The target is a bacterial hydrolase.

Target sequence: MPCPVCGYHTFEVLGAWDTCSVCGWNSDPVQETMPDDPTGGNGISLNEARGNYEMLGAISEAKLSEVDPNGTKKYPRSEQFRT

Starting nanobody, numbered sequentially along the chain: EVQLVESGGGLVQTGGSLRLSCTASGSISSFNGMGWYRQVPGTQYELVAGITNYGSTYYEDSVKGRFTISRDNAKNTLYLQMNSLKPEDTGMYYCAGGDPRRGRSSWGQGTQVTVSS

Co-folded model of the target and the binder:
């Protein structure tokens, strides 16, 4: 299943509270149905996380040291997230 | 590591009710959220309901108004009250939840729910 932030297929099940190893997004089904809602364990909205991923390579600066630096080589990416 | 065990499944008639419980081996208060998932063999998992650590809830459209998710952190237990059950609610029901510091969510082994017509 593609991560809704980075598009890499890091999830087996969406909305199951797993953390994406590529970008650090914790799959929160409430935030994923309300993409501008910052309320939740991620601390930022889905759309803010998407913008941060494009700038930083993770959902936040705090997550940069936690994500897998080789994660983009391990997983396919959904076509809609490709350049 | 927190282990999750589901219980409360069974065979009921259409229109009946069941209450599922998911008991954790340790504290669930650090979880960002928890949820219930169902699967009919040979199909993908379907998220049925979720609850965040802030108390916000998610329900799949087919269960809204019939199912209620709740959690009791003092008992380390997640509940799913299932009312007005239909044959299409039949499946294996799993609970899952995640602490964001651990990366991967914890999953139970499931409890069977069968709704007869």
């Amino acid at each position: 299943m593609p991560c809704p932030v980075c598009g890499y297929h890091t999830f087996e099940v969406l909305g199951a509270w797993d953390t994406c190893s590529v970008c650090g997004w914790n799959s929160d089904p409430v935030q994923e149905t309300m993409p501008d809602d910052p309320t939740g364990g991620n601390g930022i909205s889905l759309n803010e996380a998407r913008g941060n991923y494009e700038m930083l390579g993770a959902i936040s600066e705090a997550k940069l040291s936690e994500v897998d630096p080789n994660g983009t080589k391990k997983y396919p990416r959904s076509e809609q997230f490709r350049t | 590591e927190v282990q999750l065990v589901e219980s409360g499944g069974g065979l009921v008639q259409t229109g009946g009710s069941l209450r599922l419980s998911c008991t954790a081996s340790g504290s669930i208060s650090s979880f960002n959220g928890m949820g219930w998932y169902r699967q009919v063999p040979g199909t993908q998992y379907e998220l049925v309901a979720g609850i965040t650590n802030y108390g916000s809830t998610y329900y799949e459209d087919s269960v809204k108004g019939r199912f209620t998710i709740s959690r009791d952190n003092a008992k380390n237990t997640l509940y799913l009250q299932m009312n007005s059950l239909k044959p299409e609610d039949t499946g294996m029901y799993y609970c899952a939840g995640g602490d964001p510091r651990r990366g991967r969510s914890s999953w139970g082994q499931g409890t069977q729910v069968t709704v007869s017509s």

Every structure and outcome below reflects how a prediction model saw the interface, and none was measured in a lab.

## Design 1: Tyr54 and Gly98

When you put Tyr54 to Phe and Gly98 to Ser into the binder, predicted affinity fell. In CDR2, Phe54 rested on target Gly40 just as tyrosine had. In CDR3, Ser98 gained packing and a hydrogen bond with target Trp17, but binder Asn32 left target Gly41 and binder Ser105 lost its bond to target Ala16. A side chain at 98 may have unsettled these contacts. The starting nanobody remained the parent sequence.

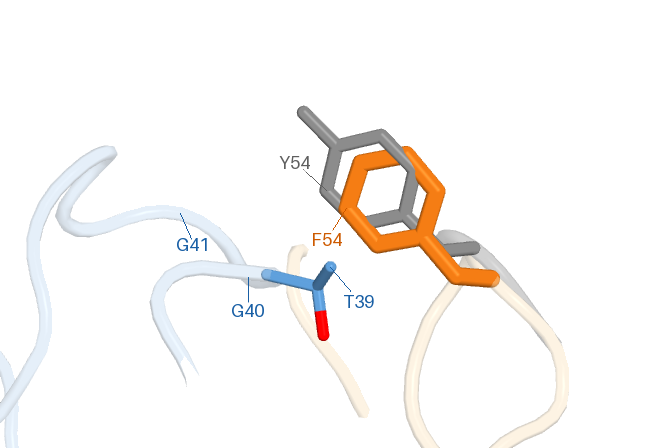
Tyr54 to Phe near target Thr39, Gly40 and Gly41, with the old side chain gray, the new one orange and target residues blue. In every panel, a dashed line is a polar contact in that particular model; some don't hold up in repeat predictions, and the text doesn't count them.

## Design 2: Gly33 and Arg104

With Gly33 to Pro and Arg104 to Lys, the variant's engagement with the target was predicted to fade sharply. Gly33, in CDR1, had grazed target Trp17, and Arg104 had grazed target Asp18. The variant could not be placed reliably, so crowding or backbone strain from proline was only a possible explanation.

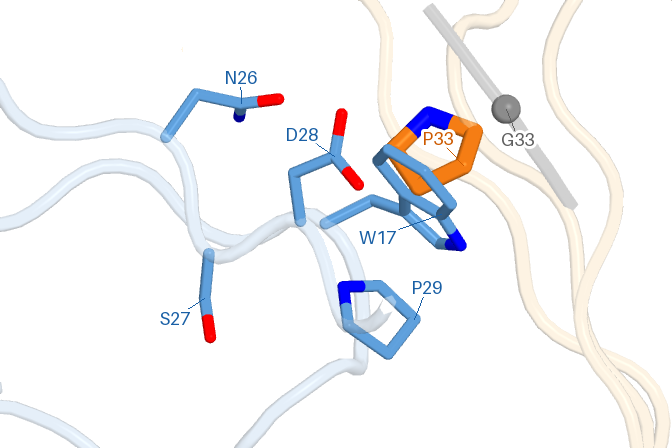
Gly33 to Pro, overlaid on the parent's pose near target Trp17 and Asn26.

## Design 3: Pro100 and Arg102

The predicted effect of Pro100 to Ser and Arg102 to Leu was stronger binding. Where proline had made only glancing contact, the Ser100 backbone hydrogen-bonded to target Thr19 and Lys63. Leu102 replaced an unengaged arginine and lay against target Ser21 and Val67. The backbones of binder Asp99 and Arg101 also gained bonds, suggesting that removing the rigid proline let CDR3 settle onto the target. This design became the parent sequence.

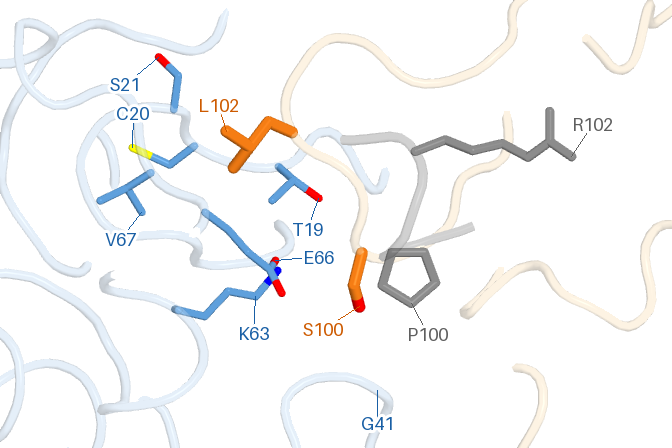
Arg102 to Leu and Pro100 to Ser near target Thr19, Ser21, Lys63 and Val67, with the old binder overlaid on the new pose.

## Design 4: Gly98 and Ser100

When you introduced Gly98 to Ser and Ser100 to Asn, predicted affinity fell steeply. Ser98 again engaged target Trp17, while Asn100 bonded to target Thr19 and Asn26 but dropped Lys63. Binder Asn32 lost its own bond to target Asn26, so the new polar contacts may have displaced better ones.

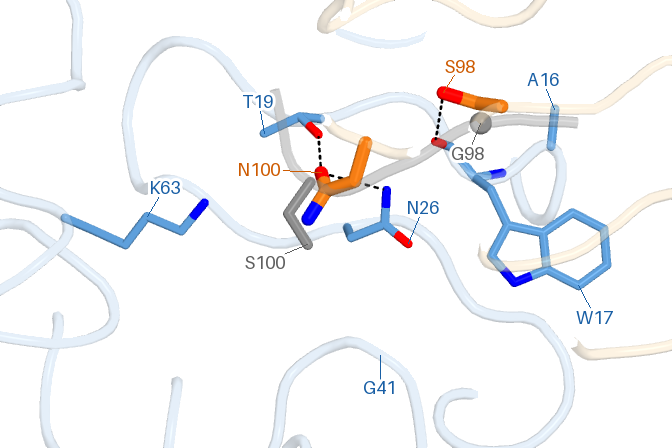
Ser100 to Asn and Gly98 to Ser near target Trp17, Thr19, Asn26 and Lys63.

## Design 5: Swaps in every CDR

With Met34 to Ser, Tyr54 to Phe, Thr57 to Val and Leu102 to Ser, modelled engagement remained steady. Phe54 preserved the packing on target Thr39 and Gly40, and binder positions 34 and 57 stayed marginal. Ser102 gave up target Ser21 and Val67, suggesting that leucine's contacts were dispensable. The parent sequence was kept.

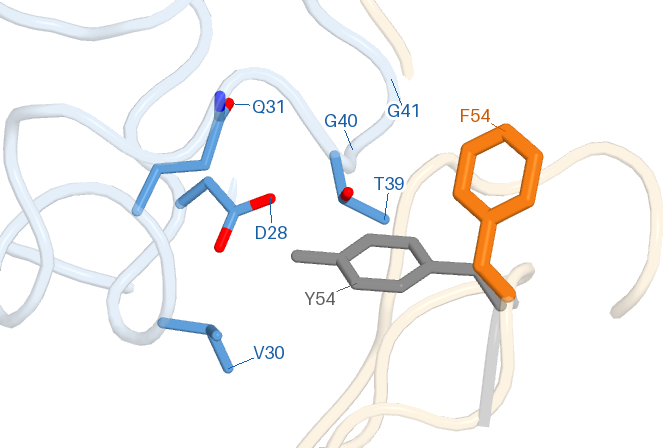
Tyr54 to Phe near target Asp28, Thr39 and Gly40.

## Design 6: Asn53 and Ser100

The expected effect of Asn53 to Asp and Ser100 to Pro was weaker binding. Neither residue at 53 held a lasting contact, whereas restoring proline removed the backbone bonds to target Thr19 and Lys63. Proline, which lacks an amide hydrogen and restricts loop shape, was the more plausible cause.

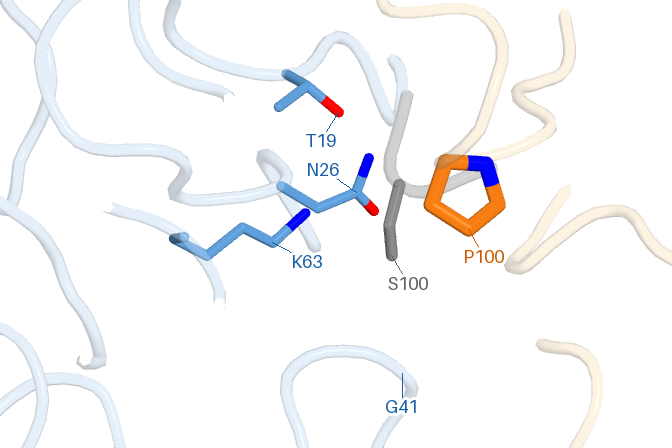
Ser100 to Pro near target Thr19, Asn26 and Lys63.

## Design 7: Charged replacements

When you put in Asn32 to Asp, Tyr54 to Lys, Leu102 to Arg and Arg104 to Lys, computed affinity fell. Asp32 lost the hydrogen bond to target Asn26, and Lys54 did not replace the ring's packing. Arg102 traded packing for a backbone bond to target Thr19. Lys104 kept the positive charge but lost the salt bridge that arginine had by now formed with target Glu12.

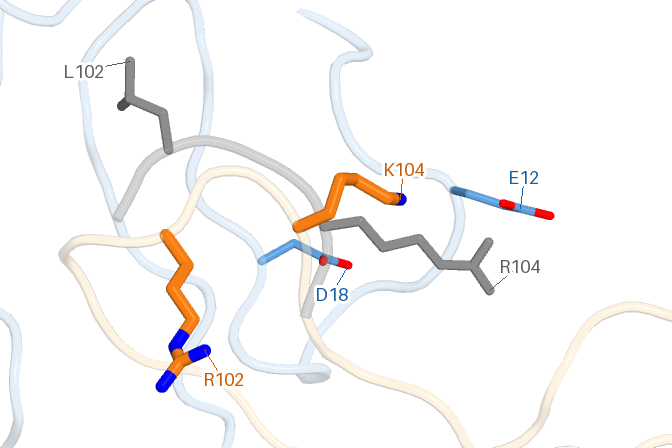
Leu102 to Arg and Arg104 to Lys with target Glu12 and Asp18, the old binder overlaid on the new pose.

## Design 8: CDR2 and CDR3 together

With Gly50 to Leu, Tyr54 to Arg, Gly103 to Asp and Ser105 to Tyr, predicted engagement faded greatly. The binder shifted, with Leu50 against target Pro29 and Val30 and Arg54 only skimming Thr39. Asp103 lost the backbone pairing with target Thr19, and Tyr105 reached target Trp17 but lost the bond to Ala16. The added bulk may have pushed CDR3 out of register.

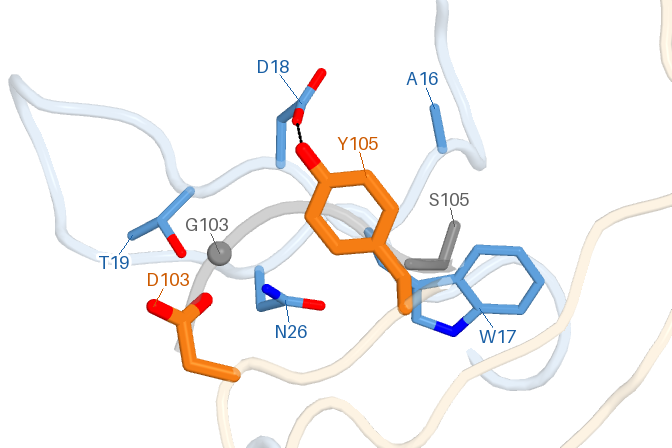
Ser105 to Tyr and Gly103 to Asp near target Ala16 through Thr19, with the old binder overlaid on the new pose.

## Design 9: Positions 54, 57, 98 and 105

Together, Tyr54 to Leu, Thr57 to Met, Gly98 to Tyr and Ser105 to His were predicted to give weaker binding. The binder docked differently: Tyr98 met target Gly40 and Gly41, while His105 left target Ala16 and Asp18 for Trp17 and Asp28. The new rings probably did not fit the earlier arrangement, although no swap could be singled out.

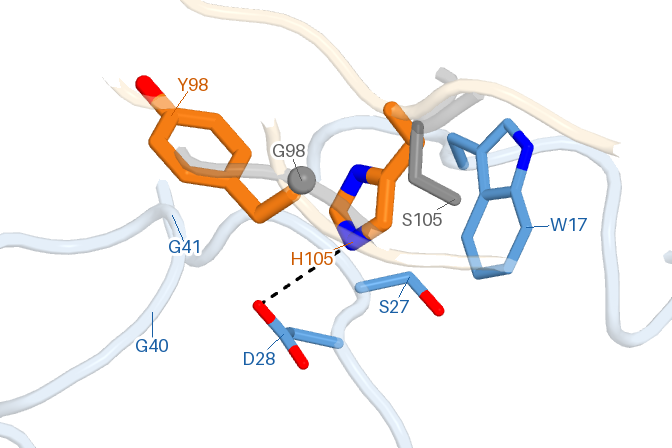
Ser105 to His and Gly98 to Tyr near target Trp17, Asp28 and Gly40, with the old binder overlaid on the new pose.

## Design 10: Asn32 and Arg104

When you introduced Asn32 to Ser and Arg104 to Lys, predicted affinity dropped. Ser32 lost the bond to target Asn26, perhaps for lack of reach, and Lys104 again missed the salt bridge to target Glu12. Both swaps looked conservative, yet each removed a specific polar contact.

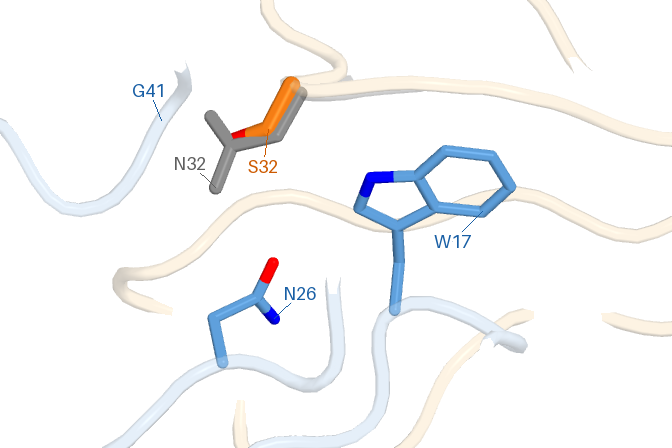
Asn32 to Ser near target Trp17, Asn26 and Gly41.

## Design 11: Tyr58 and Arg101

With Tyr58 to Ile and Arg101 to Lys, engagement was expected to intensify. Tyr58 had leaned on target Thr33, whereas Ile58 sat against target Pro29 and Val30, a nonpolar patch suited to a branched hydrocarbon. Lys101 simply kept the backbone bond to target Thr19, so the contacts hinted at position 58 without isolating it. Both swaps entered the parent sequence.

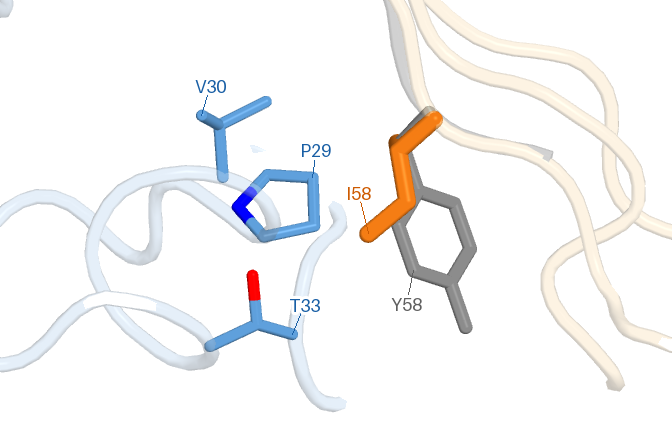
Tyr58 to Ile near target Pro29, Val30 and Thr33.

## Design 12: Gly33 and Tyr54

The computed effect of Gly33 to Tyr and Tyr54 to Gly was much weaker binding. No dependable complex emerged. Judging from the parent, Tyr33 may have crowded target Trp17, while Gly54 had no ring to lay on target Thr39 and Gly40.

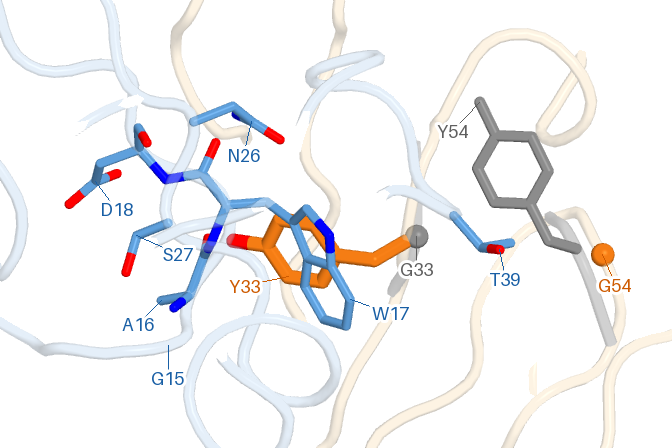
Gly33 to Tyr and Tyr54 to Gly, overlaid on the parent's pose near target Trp17, Asn26 and Thr39.

## Design 13: Ile51 and Ile58

When you put in Ile51 to Thr and Ile58 to Val, modelled affinity fell. Val58 still covered target Pro29 and Val30, and position 51 still only brushed target Trp17. Farther away, binder Leu102 lost its packing, but that loss had been tolerated before. The contacts left this result unexplained.

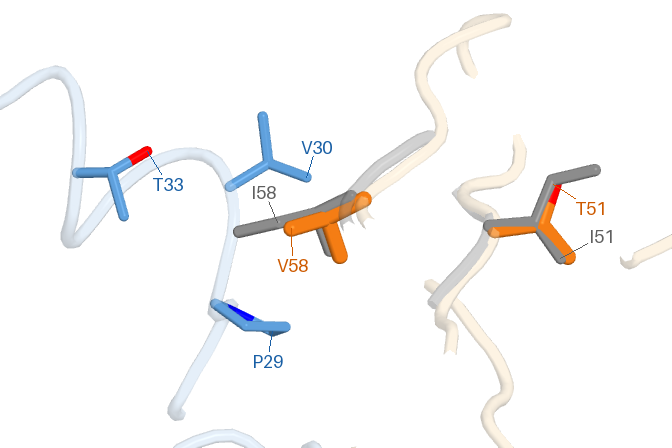
Ile58 to Val and Ile51 to Thr, shown with target Pro29, Val30 and Thr33.

## Design 14: Gly50 and Thr52

With Gly50 to Asp and Thr52 to Ile, predicted engagement faded severely. Gly50 had lain close to target Trp17, and Thr52 against target Val30. Burying a charge beside tryptophan could be costly, but the variant's placement was too uncertain to confirm this.

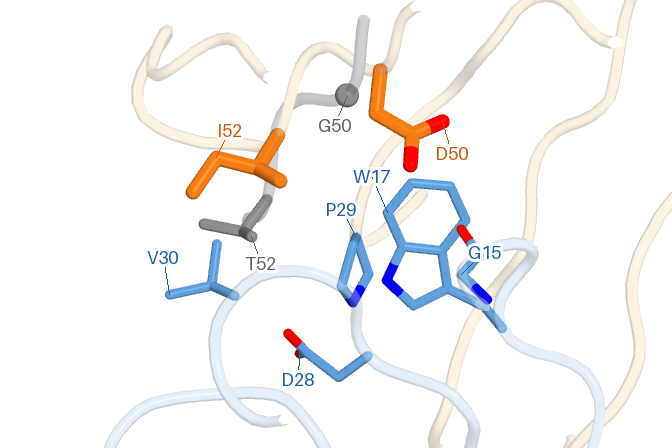
Thr52 to Ile and Gly50 to Asp near target Trp17, Pro29 and Val30.

## Design 15: Asn53 and CDR3

For Asn53 to Asp, Ser100 to Gly, Gly103 to Thr and Ser105 to Asn, the predicted effect was stronger binding. Asp53 stayed unengaged. The Gly100 backbone bonded to target Thr19 and Lys63, and Asn105 kept bonds to target Ala16 and Asp18.

Thr103 gave up the pairing with target Thr19, and binder Asp99 also lost bonds. In exchange, binder Leu102 reached target Glu66, and binder Arg104 gained a salt bridge with target Asp18 and a bond to the target's Thr10 backbone. The loop seemed to fit better as a whole, and all four swaps entered the parent sequence.

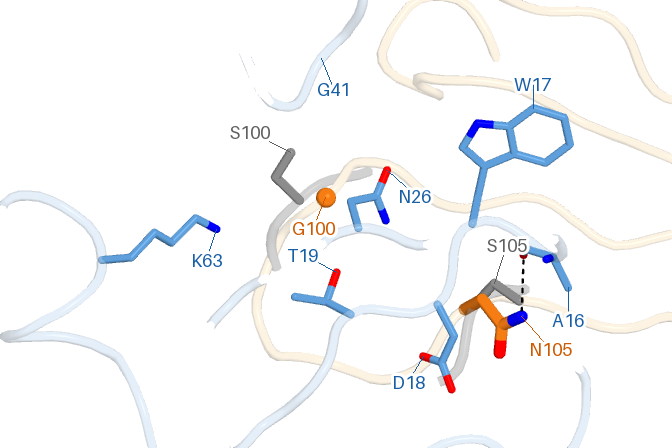
Ser105 to Asn and Ser100 to Gly near target Ala16, Asp18, Thr19 and Lys63.

## Design 16: Gly33 and Gly100

When you introduced Gly33 to Ser and Gly100 to Pro, predicted affinity plunged. As with earlier replacements of Gly33, the binder found no convincing placement. Even serine may have been too large beside target Trp17, and proline probably disrupted the backbone bonds to target Thr19 and Lys63.

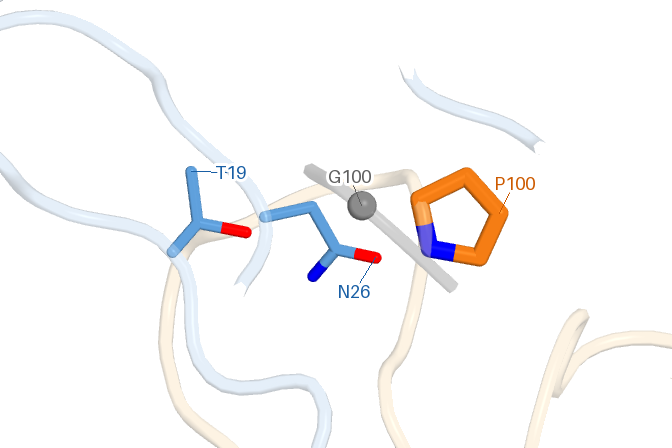
Gly100 to Pro, overlaid on the parent's pose near target Thr19 and Asn26.

## Design 17: Ile51 and Arg104

With Ile51 to Val and Arg104 to Leu, engagement was expected to fade sharply. Val51 remained peripheral, but nonpolar Leu104 could neither form the salt bridge with target Asp18 nor bond to target Thr10. Binder Tyr54 and Asn105 lost hydrogen bonds too. Losing arginine was the clearest explanation, though the swap at 51 may have contributed.

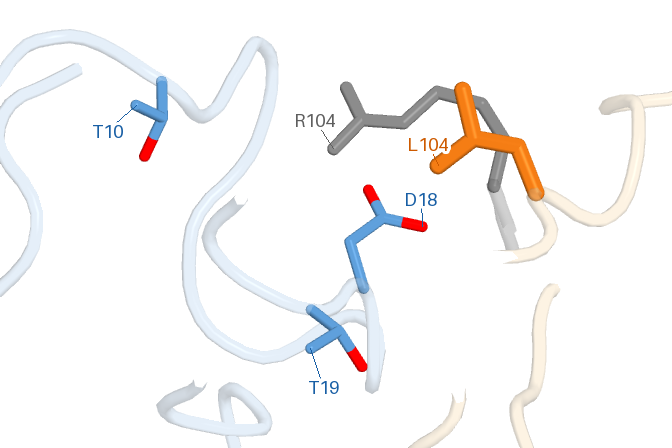
Arg104 to Leu near target Thr10, Asp18 and Thr19.

## Design 18: Ile58 and Gly98

The predicted effect of Ile58 to Phe and Gly98 to Met was far weaker binding. The modelled complex was too uncertain to read. Position 58 had housed a ring before, whereas every replacement of Gly98 had accompanied a decline, so crowding of target Trp17 by methionine seemed the likelier cause.

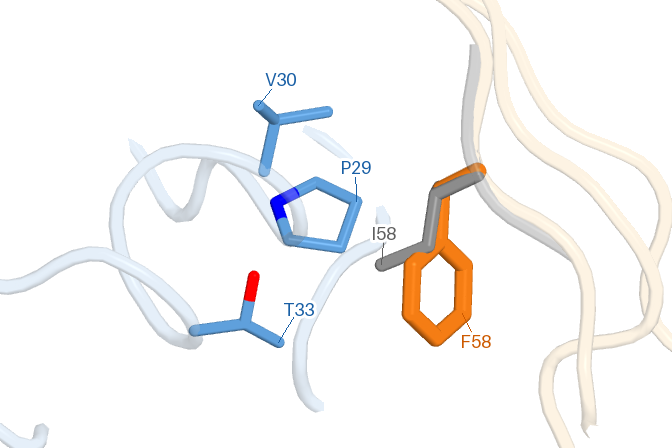
Ile58 to Phe, overlaid on the parent's pose near target Pro29, Val30 and Thr33.

## Design 19: CDR2 and Thr103

When you put in Thr52 to Gly, Ser56 to Gln, Ile58 to Thr and Thr103 to Ser, predicted affinity held. Gly52 let go of target Val30, but Gln56 and Thr58 still covered it, and Ser103 stayed marginal. Binder Tyr54 and Arg104 lost hydrogen bonds, apparently at little net cost, while binder Asn32 regained target Gly41. The parent sequence was kept.

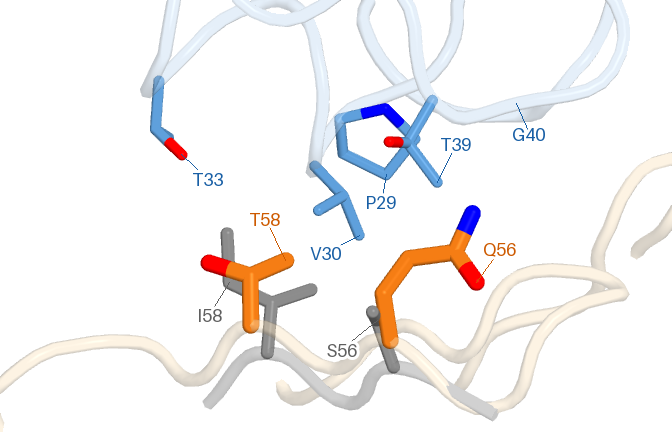
Ile58 to Thr and Ser56 to Gln near target Pro29, Val30 and Thr33.

## What the predictions favored

Design 15 was the best overall, predicted to bind far better than the start, with a confidently modelled interface. It carried Asn53 to Asp, Tyr58 to Ile, Pro100 to Gly, Arg101 to Lys, Arg102 to Leu, Gly103 to Thr and Ser105 to Asn.

Final sequence: EVQLVESGGGLVQTGGSLRLSCTASGSISSFNGMGWYRQVPGTQYELVAGITDYGSTIYEDSVKGRFTISRDNAKNTLYLQMNSLKPEDTGMYYCAGGDGKLTRNSWGQGTQVTVSS

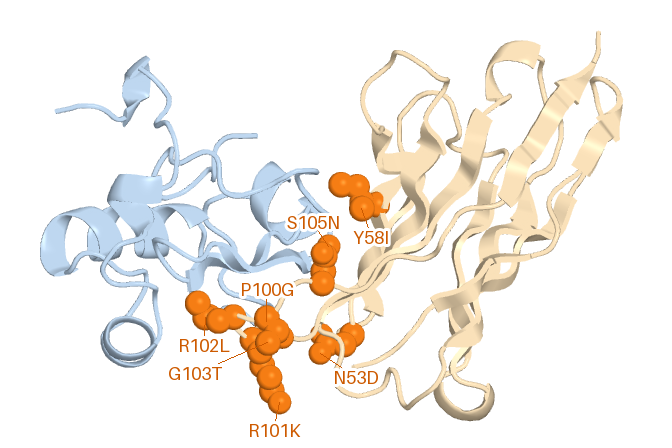
The final complex, with the target pale blue, the binder pale orange and side chains that differ from the start as orange spheres.

Because swaps always came in groups, the preferences at single positions are inferences. In CDR3, the predictions favored glycine or serine at 100, presenting backbone to target Thr19 and Lys63. They also favored arginine at 104 for the target's acidic Asp18 or Glu12, and a compact polar asparagine or serine at 105 for target Ala16 and Asp18.

Elsewhere they favored Asn32 bonding to target Asn26, an aromatic ring at 54 over target Thr39 and Gly40, and a branched residue such as isoleucine at 58 against target Pro29 and Val30. The binder's framework residues Tyr37, Tyr45 and Trp107 covered target Val13, and binder Leu47 met target Pro29, though none was varied.

The predictions argued against replacing the binder's Gly33, Gly50 or Gly98, all close to target Trp17. They also disfavored shrinking Ile51, proline or asparagine at 100, lysine or leucine at 104, and a bulky ring at 105.